# Mutating an antibody against Cas2

The surface this antibody Fv covers on the CRISPR-associated endoribonuclease Cas2 has three main parts: a largely hydrophobic patch of strands and loops, a helix bearing positive charges, and an extended C-terminal tail.

Target sequence: MWILAMFDLPVESKADRRAYADFRKLLLGDGFSMMQFSVYIRHCASIENADVHMKRVGAAVPARGEVRLLMITDNQFGRMQVYTGKKRGQPPPAPAQLQLF

Starting heavy and light variable domains: VH: QVQLVQSGAEVKKPGSSVKVSCKASGGTLSYSNVGWVRQAPGQGLEWVGSVLVILDITNYARKFQGRVTITADKSSNIAYMELTSLRFEDTAVYYCARQQVLPSPSSSSNNDDDWVVWGQGTTVTVSS VL: QSALTQPPSASGSPGQSVTISCTGTYNDDDFLSFASWYQQHAGKVPKLMIFEVSKRMSGVPDRFSGSKSGNTASLTVSGLQAEDEADYYCSSLIEMLKEVVFGGGTKLTVL

All structures and binding effects here are estimated by modeling, and none has been tested experimentally. Binder residues are marked heavy or light, and all others belong to Cas2. Numbering runs sequentially along each chain, without an antibody scheme. Each mutant is made from and compared with the best design so far, and its mutations carry forward only where stated.

## Heavy Leu55Tyr and heavy Ser106Arg

Heavy Leu55, in CDR-H2, grazes Leu4 and Val39, while heavy Ser106, in CDR-H3, has no lasting contact. Does enlarging both sacrifice binding strength?

Prediction: Yes, a great deal. The mutant cannot be placed reliably on Cas2, so crowding is only a guess.

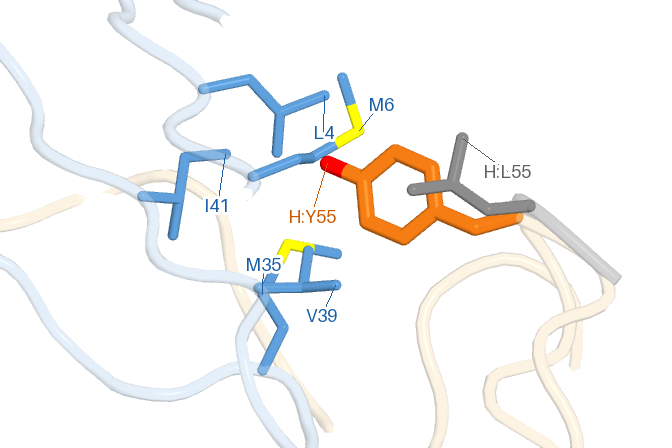
Heavy Leu55Tyr overlaid on the earlier pose, with the old side chain gray, the new one orange, and target residues including Leu4 and Val39 blue. Dashes in these pictures mark polar contacts in a single prediction; only those that persist from model to model count as bonds in the text.

## Heavy Leu55Ile and heavy Leu102Val

Heavy Leu55 contributes little contact, but heavy Leu102, in CDR-H3, rests against Met35, Ile41 and Phe77. Do these conservative swaps make the antibody bind better?

Prediction: No, it binds worse. The new contacts are uncertain, though valine may be too short for that hydrophobic patch.

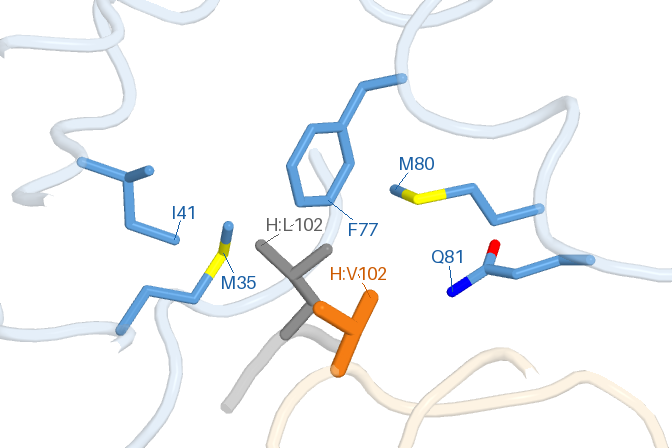
Heavy Leu102Val beside target Met35, Ile41 and Phe77.

## Heavy Leu55Arg and heavy Ser106Pro

Heavy Leu55 borders Leu4 and Val39, and heavy Ser106 lacks a steady partner. Could a charge at the first and a rigid ring at the second boost affinity?

Prediction: No, binding likely weakens. No dependable pose emerges, but arginine plausibly suits those nonpolar neighbors poorly.

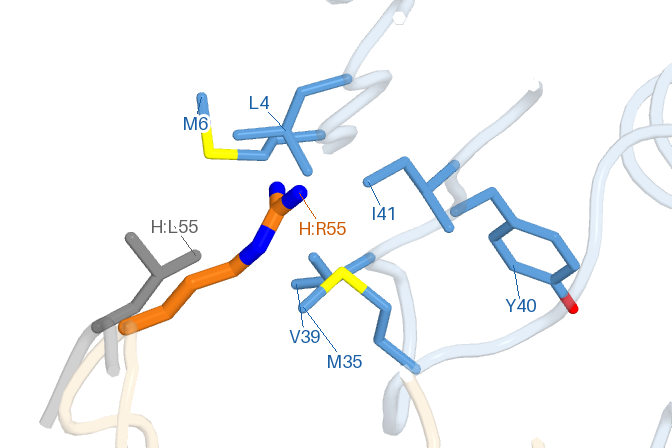
Heavy Leu55Arg overlaid on the earlier pose, near target Leu4, Met6 and Val39.

## Heavy Ser104Thr and light Met96Leu

Heavy Ser104 brushes Pro92. Light Met96, in CDR-L3, lies against Val11 and the helix residues Arg17, Tyr20 and Ala21. Do these mutations cost binding strength?

Prediction: Yes, the loss is large. Both add branching, which might disturb the fit, but there is no trustworthy pose to check.

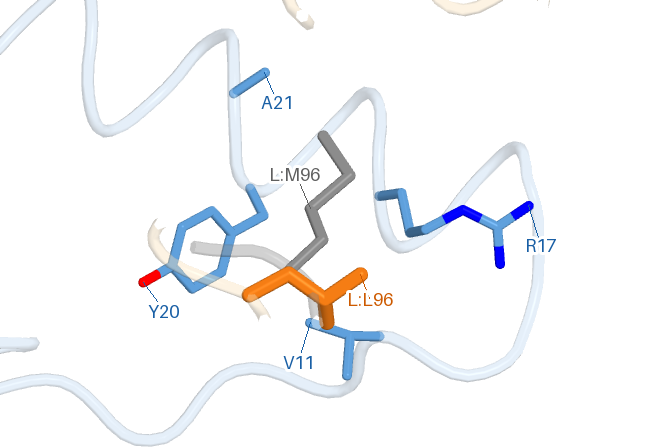
Light Met96Leu among target Val11, Arg17, Tyr20 and Ala21.

## Heavy Tyr31Phe and light Met96Leu

The same helix-facing methionine changes, now alongside heavy Tyr31 of CDR-H1, which skims Gln81 and Val82. Does this pairing bind better?

Prediction: No, it binds worse. With its placement unresolved, either the missing hydroxyl or the leucine could be responsible.

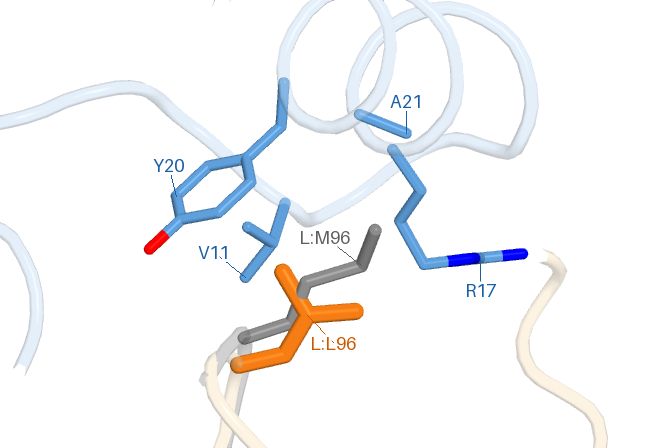
Light Met96Leu with target Val11, Arg17, Tyr20 and Ala21.

## Light Phe51Arg and light Met96Leu

Light Phe51, a framework residue, meets Leu98 in the tail, while light Met96 meets the helix. Could replacing both raise affinity?

Prediction: No, affinity likely falls, and the pose is uncertain. Three losses sharing light Met96Leu suggest that flexible methionine fits better, although that mutation is never tested alone.

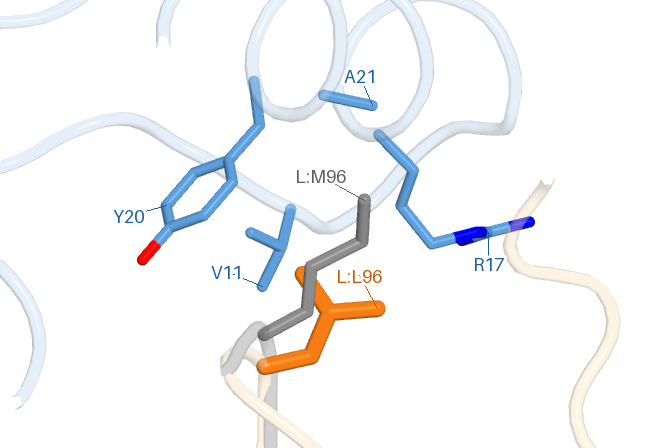
Light Met96Leu facing target Val11, Arg17, Tyr20 and Ala21.

## Heavy Ile57Leu and light Asp30Ser

Heavy Ile57 touches Gln36, and light Asp30, in CDR-L1, forms a salt bridge with Lys25. Does changing them give up binding strength?

Prediction: Yes, strength drops. Losing the charge pair is one possible cause, with no reliable structure to confirm it.

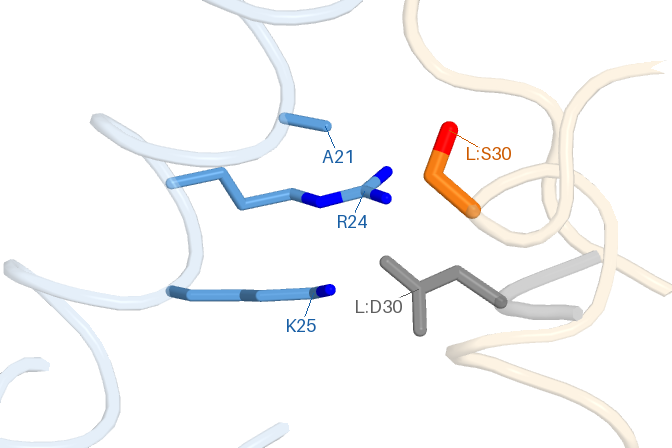
Light Asp30Ser near target Ala21, Arg24 and Lys25.

## Light Glu95Gln and light Met96Asp

Light Glu95 forms a salt bridge with Arg24, hydrogen-bonds to Tyr40 and the Ser38 backbone, and lies against Tyr20, Met34 and Phe37. Light Met96 covers the adjacent helix surface. Does moving the negative charge one position along improve binding?

Prediction: No, binding worsens. The model settles on no clear pose, but a short, charged aspartate seems unlikely to replace methionine's packing.

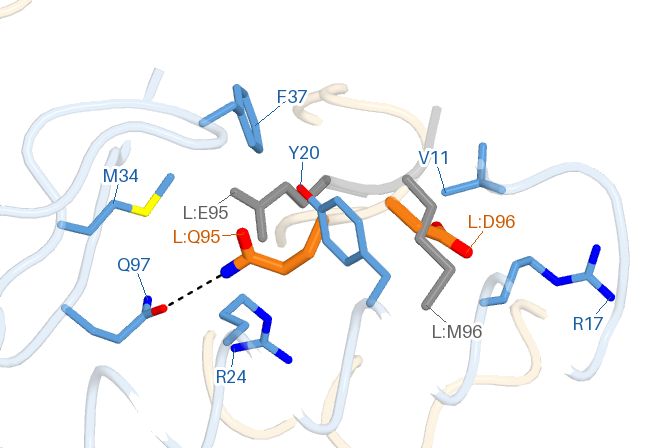
Light Glu95Gln and light Met96Asp near target Arg17, Tyr20, Arg24 and Phe37.

## Light Ser36Arg and light Leu93Ser

Light Ser36 just reaches Leu100, and light Leu93, in CDR-L3, contacts Met34, Phe37 and Gln99. Could growing one and shrinking the other boost affinity?

Prediction: No, binding likely stays level. Light Arg36 lies along Leu100 and hydrogen-bonds to the Gln99 backbone, while light Ser93 keeps only Phe37. Gains and losses may cancel.

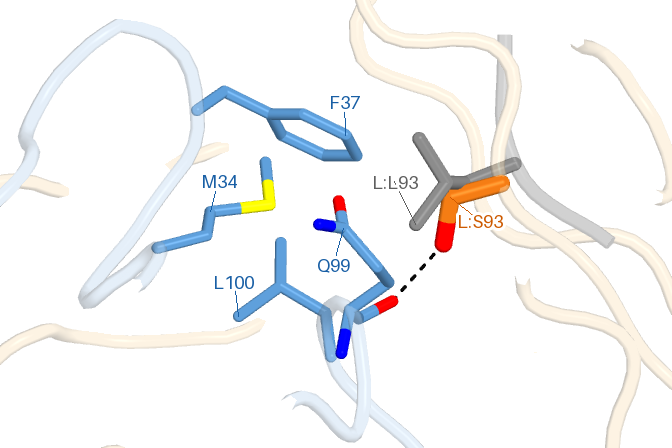
Light Leu93Ser beside target Met34, Phe37 and Gln99.

## Heavy Ile57Val and light Leu93Pro

Heavy Ile57 meets Gln36, and light Leu93 spans Met34, Phe37 and Gln99. Does this pair of mutations sacrifice strength?

Prediction: Yes, binding weakens. Proline may distort CDR-L3, though the pose is too uncertain to tell.

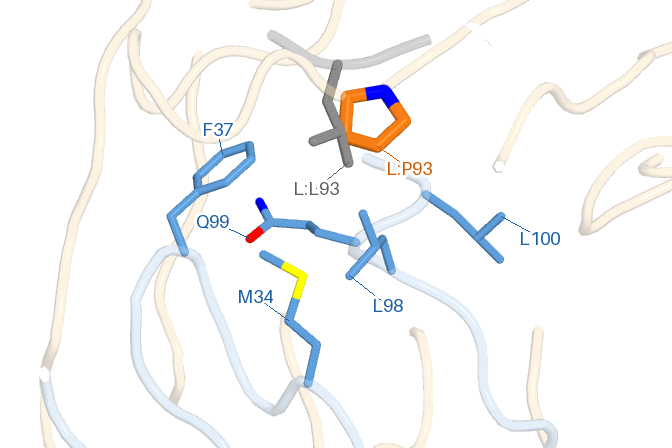
Light Leu93Pro near target Met34, Phe37 and Gln99.

## Heavy Gly27Glu and heavy Leu52Phe

Heavy Gly27 makes no regular contact, whereas heavy Leu52, in CDR-H2, sits on Met35 and Gln36. Do bigger residues here bind better?

Prediction: No, they bind worse. Without a credible pose, a crowded ring and lost glycine flexibility both remain possible.

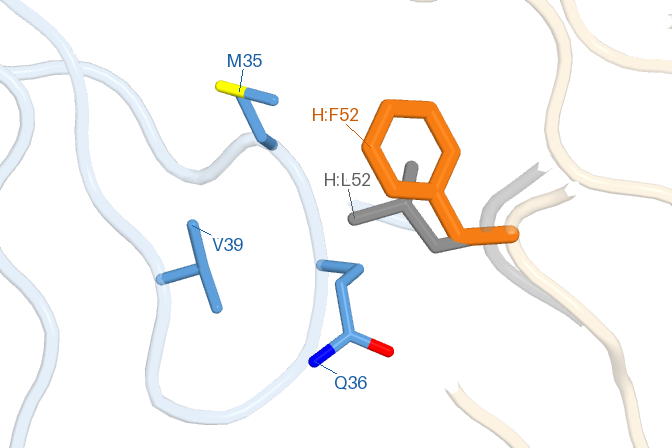
Heavy Leu52Phe beside target Met35, Gln36 and Val39.

## Heavy Gln99Phe and heavy Pro105Trp

In CDR-H3, heavy Gln99 hydrogen-bonds to the backbone of Leu98, Leu100 and Phe101, and heavy Pro105 touches Gly89. Could two aromatics increase affinity?

Prediction: No, it likely stays about the same. The pose shifts, with heavy Phe99 against Leu100 and Phe101, and heavy Trp105 against Pro92, Ala94 and Pro95. Added nonpolar contact may offset the lost hydrogen bonds.

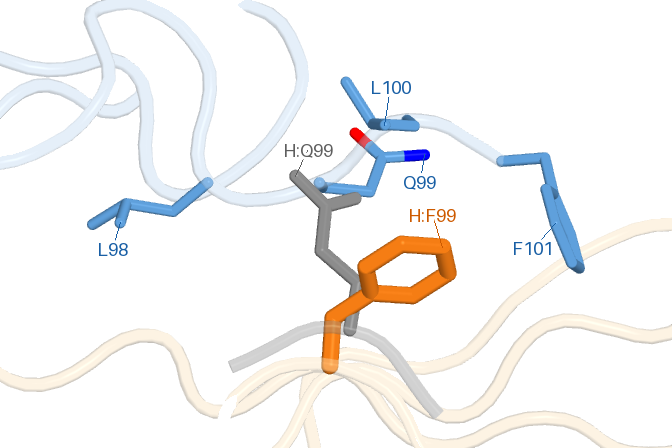
Heavy Gln99Phe with target Leu98, Gln99, Leu100 and Phe101.

## Heavy Ser50Ile and light Glu95Val

Heavy Ser50, in CDR-H2, has no stable contact. Light Glu95 bonds to Arg24, Ser38 and Tyr40 amid Tyr20, Met34 and Phe37. Does making both hydrophobic sacrifice binding strength?

Prediction: No, strength improves greatly, and this becomes the best design so far. In a shifted pose, heavy Ile50 reaches Gln36 and Gln99. Light Val95 loses the salt bridge but still nestles against Tyr20, Arg24, Met34 and Phe37, and its backbone hydrogen-bonds to Tyr20. Heavy Asn33 trades its bond to Phe101 for bonds to Gln36 and the Met35 backbone.

Isoleucine may fill a gap, and valine may avoid the cost of burying a charge. Neither can be credited alone, and both carry forward.

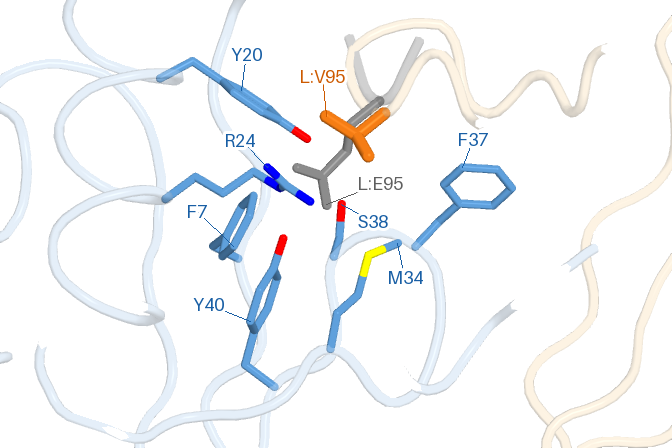
Light Glu95Val among target Tyr20, Arg24, Met34 and Phe37.

## Heavy Ser104Thr and light Lys98Arg

Heavy Ser104 now has no consistent partner, and light Lys98 leans on Phe37. Do these small changes improve binding?

Prediction: No, it is far worse, with no reliable contacts to explain why. Heavy Ser104Thr has now appeared in two large losses, so it may upset the shape of CDR-H3.

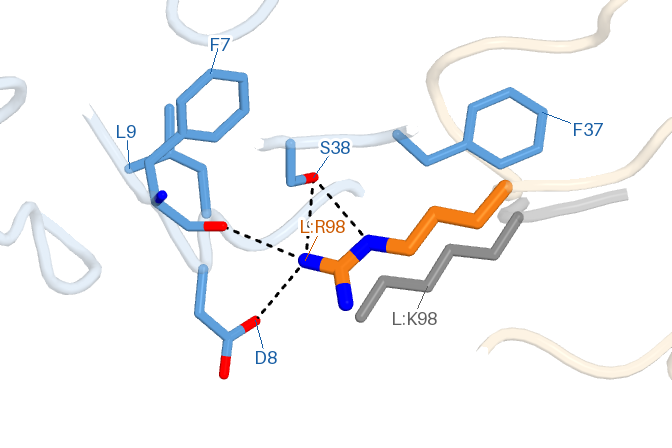
Light Lys98Arg near target Asp8, Phe37 and Ser38.

## Light Ser33Lys and light Ser91Thr

Light Ser33, in CDR-L1, makes no persistent contact, and light Ser91, in CDR-L3, only grazes Leu100. Could these mutations boost affinity?

Prediction: Yes, binding likely improves, and both join the best design so far. Neither new residue steadily touches Cas2, and contacts from heavy Pro105 to Arg79 and light Glu52 to Ala96 disappear. The contacts do not explain this gain.

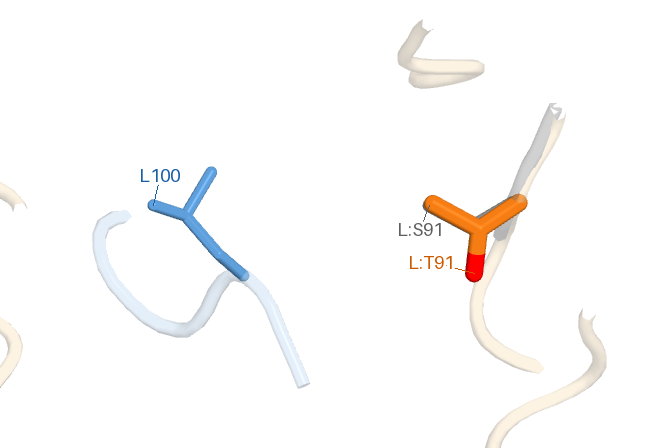
Light Ser91Thr near target Leu100.

## Heavy Pro103Phe and light Glu52Tyr

Heavy Pro103 rests on Trp2 and Ile41. Light Glu52, in CDR-L2, touches Pro95 and hydrogen-bonds to the Ala96 backbone. Do aromatics here cost strength?

Prediction: Yes, binding weakens. Light Tyr52 keeps those contacts and adds Gln97, but heavy Phe103 leaves its patch for Leu98, and light Leu48 and light Phe51 lose tail contacts. These losses may outweigh the gains.

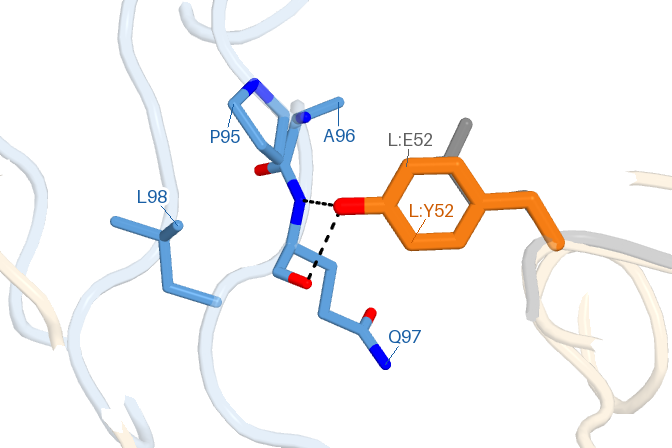
Light Glu52Tyr beside target Pro95, Ala96 and Gln97.

## What Cas2 asks of a binder

The best design overall carries heavy Ser50Ile, light Glu95Val, light Ser33Lys and light Ser91Thr. It is predicted to bind far better than the start, with moderate confidence in its modeled interface.

Final sequence: VH: QVQLVQSGAEVKKPGSSVKVSCKASGGTLSYSNVGWVRQAPGQGLEWVGIVLVILDITNYARKFQGRVTITADKSSNIAYMELTSLRFEDTAVYYCARQQVLPSPSSSSNNDDDWVVWGQGTTVTVSS VL: QSALTQPPSASGSPGQSVTISCTGTYNDDDFLKFASWYQQHAGKVPKLMIFEVSKRMSGVPDRFSGSKSGNTASLTVSGLQAEDEADYYCTSLIVMLKEVVFGGGTKLTVL

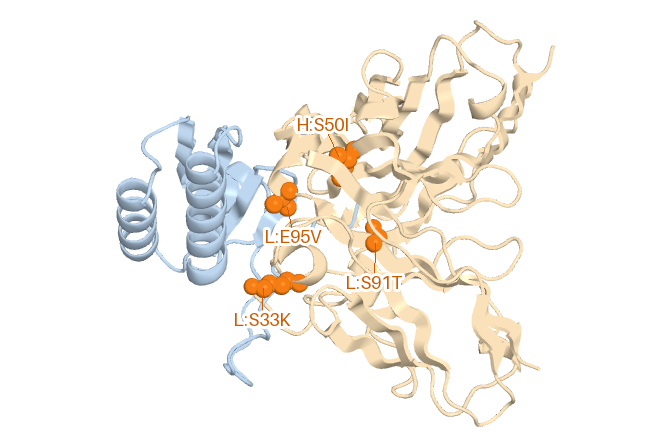
The final complex, with Cas2 pale blue, the binder pale orange, and side chains that differ from the start as orange spheres.

The predictions favor a hydrophobic cradle for the tail. Framework residues including heavy Trp47, heavy Trp118, light Tyr38 and light Phe102 surround Phe101, while heavy Gln99 and heavy Trp115 hydrogen-bond to the tail's backbone. Over the strands, they favor aliphatic side chains at heavy 50, 52, 55 and 102, proline at heavy 103, and polar partners for Gln36 in heavy Asn33 and heavy Asn59. Toward Phe37 and the helix, they favor methionine at light 96 and valine at light 95, the latter tested only alongside heavy Ile50. Light Lys33 and light Thr91 are favored as a pair.

The same predictions argue against replacing heavy Leu55 or light Met96, and against threonine at heavy 104, proline at light 93, or phenylalanine at heavy 52 or 103. Each of these warnings rests on paired mutations, so the blame for any single one remains an inference.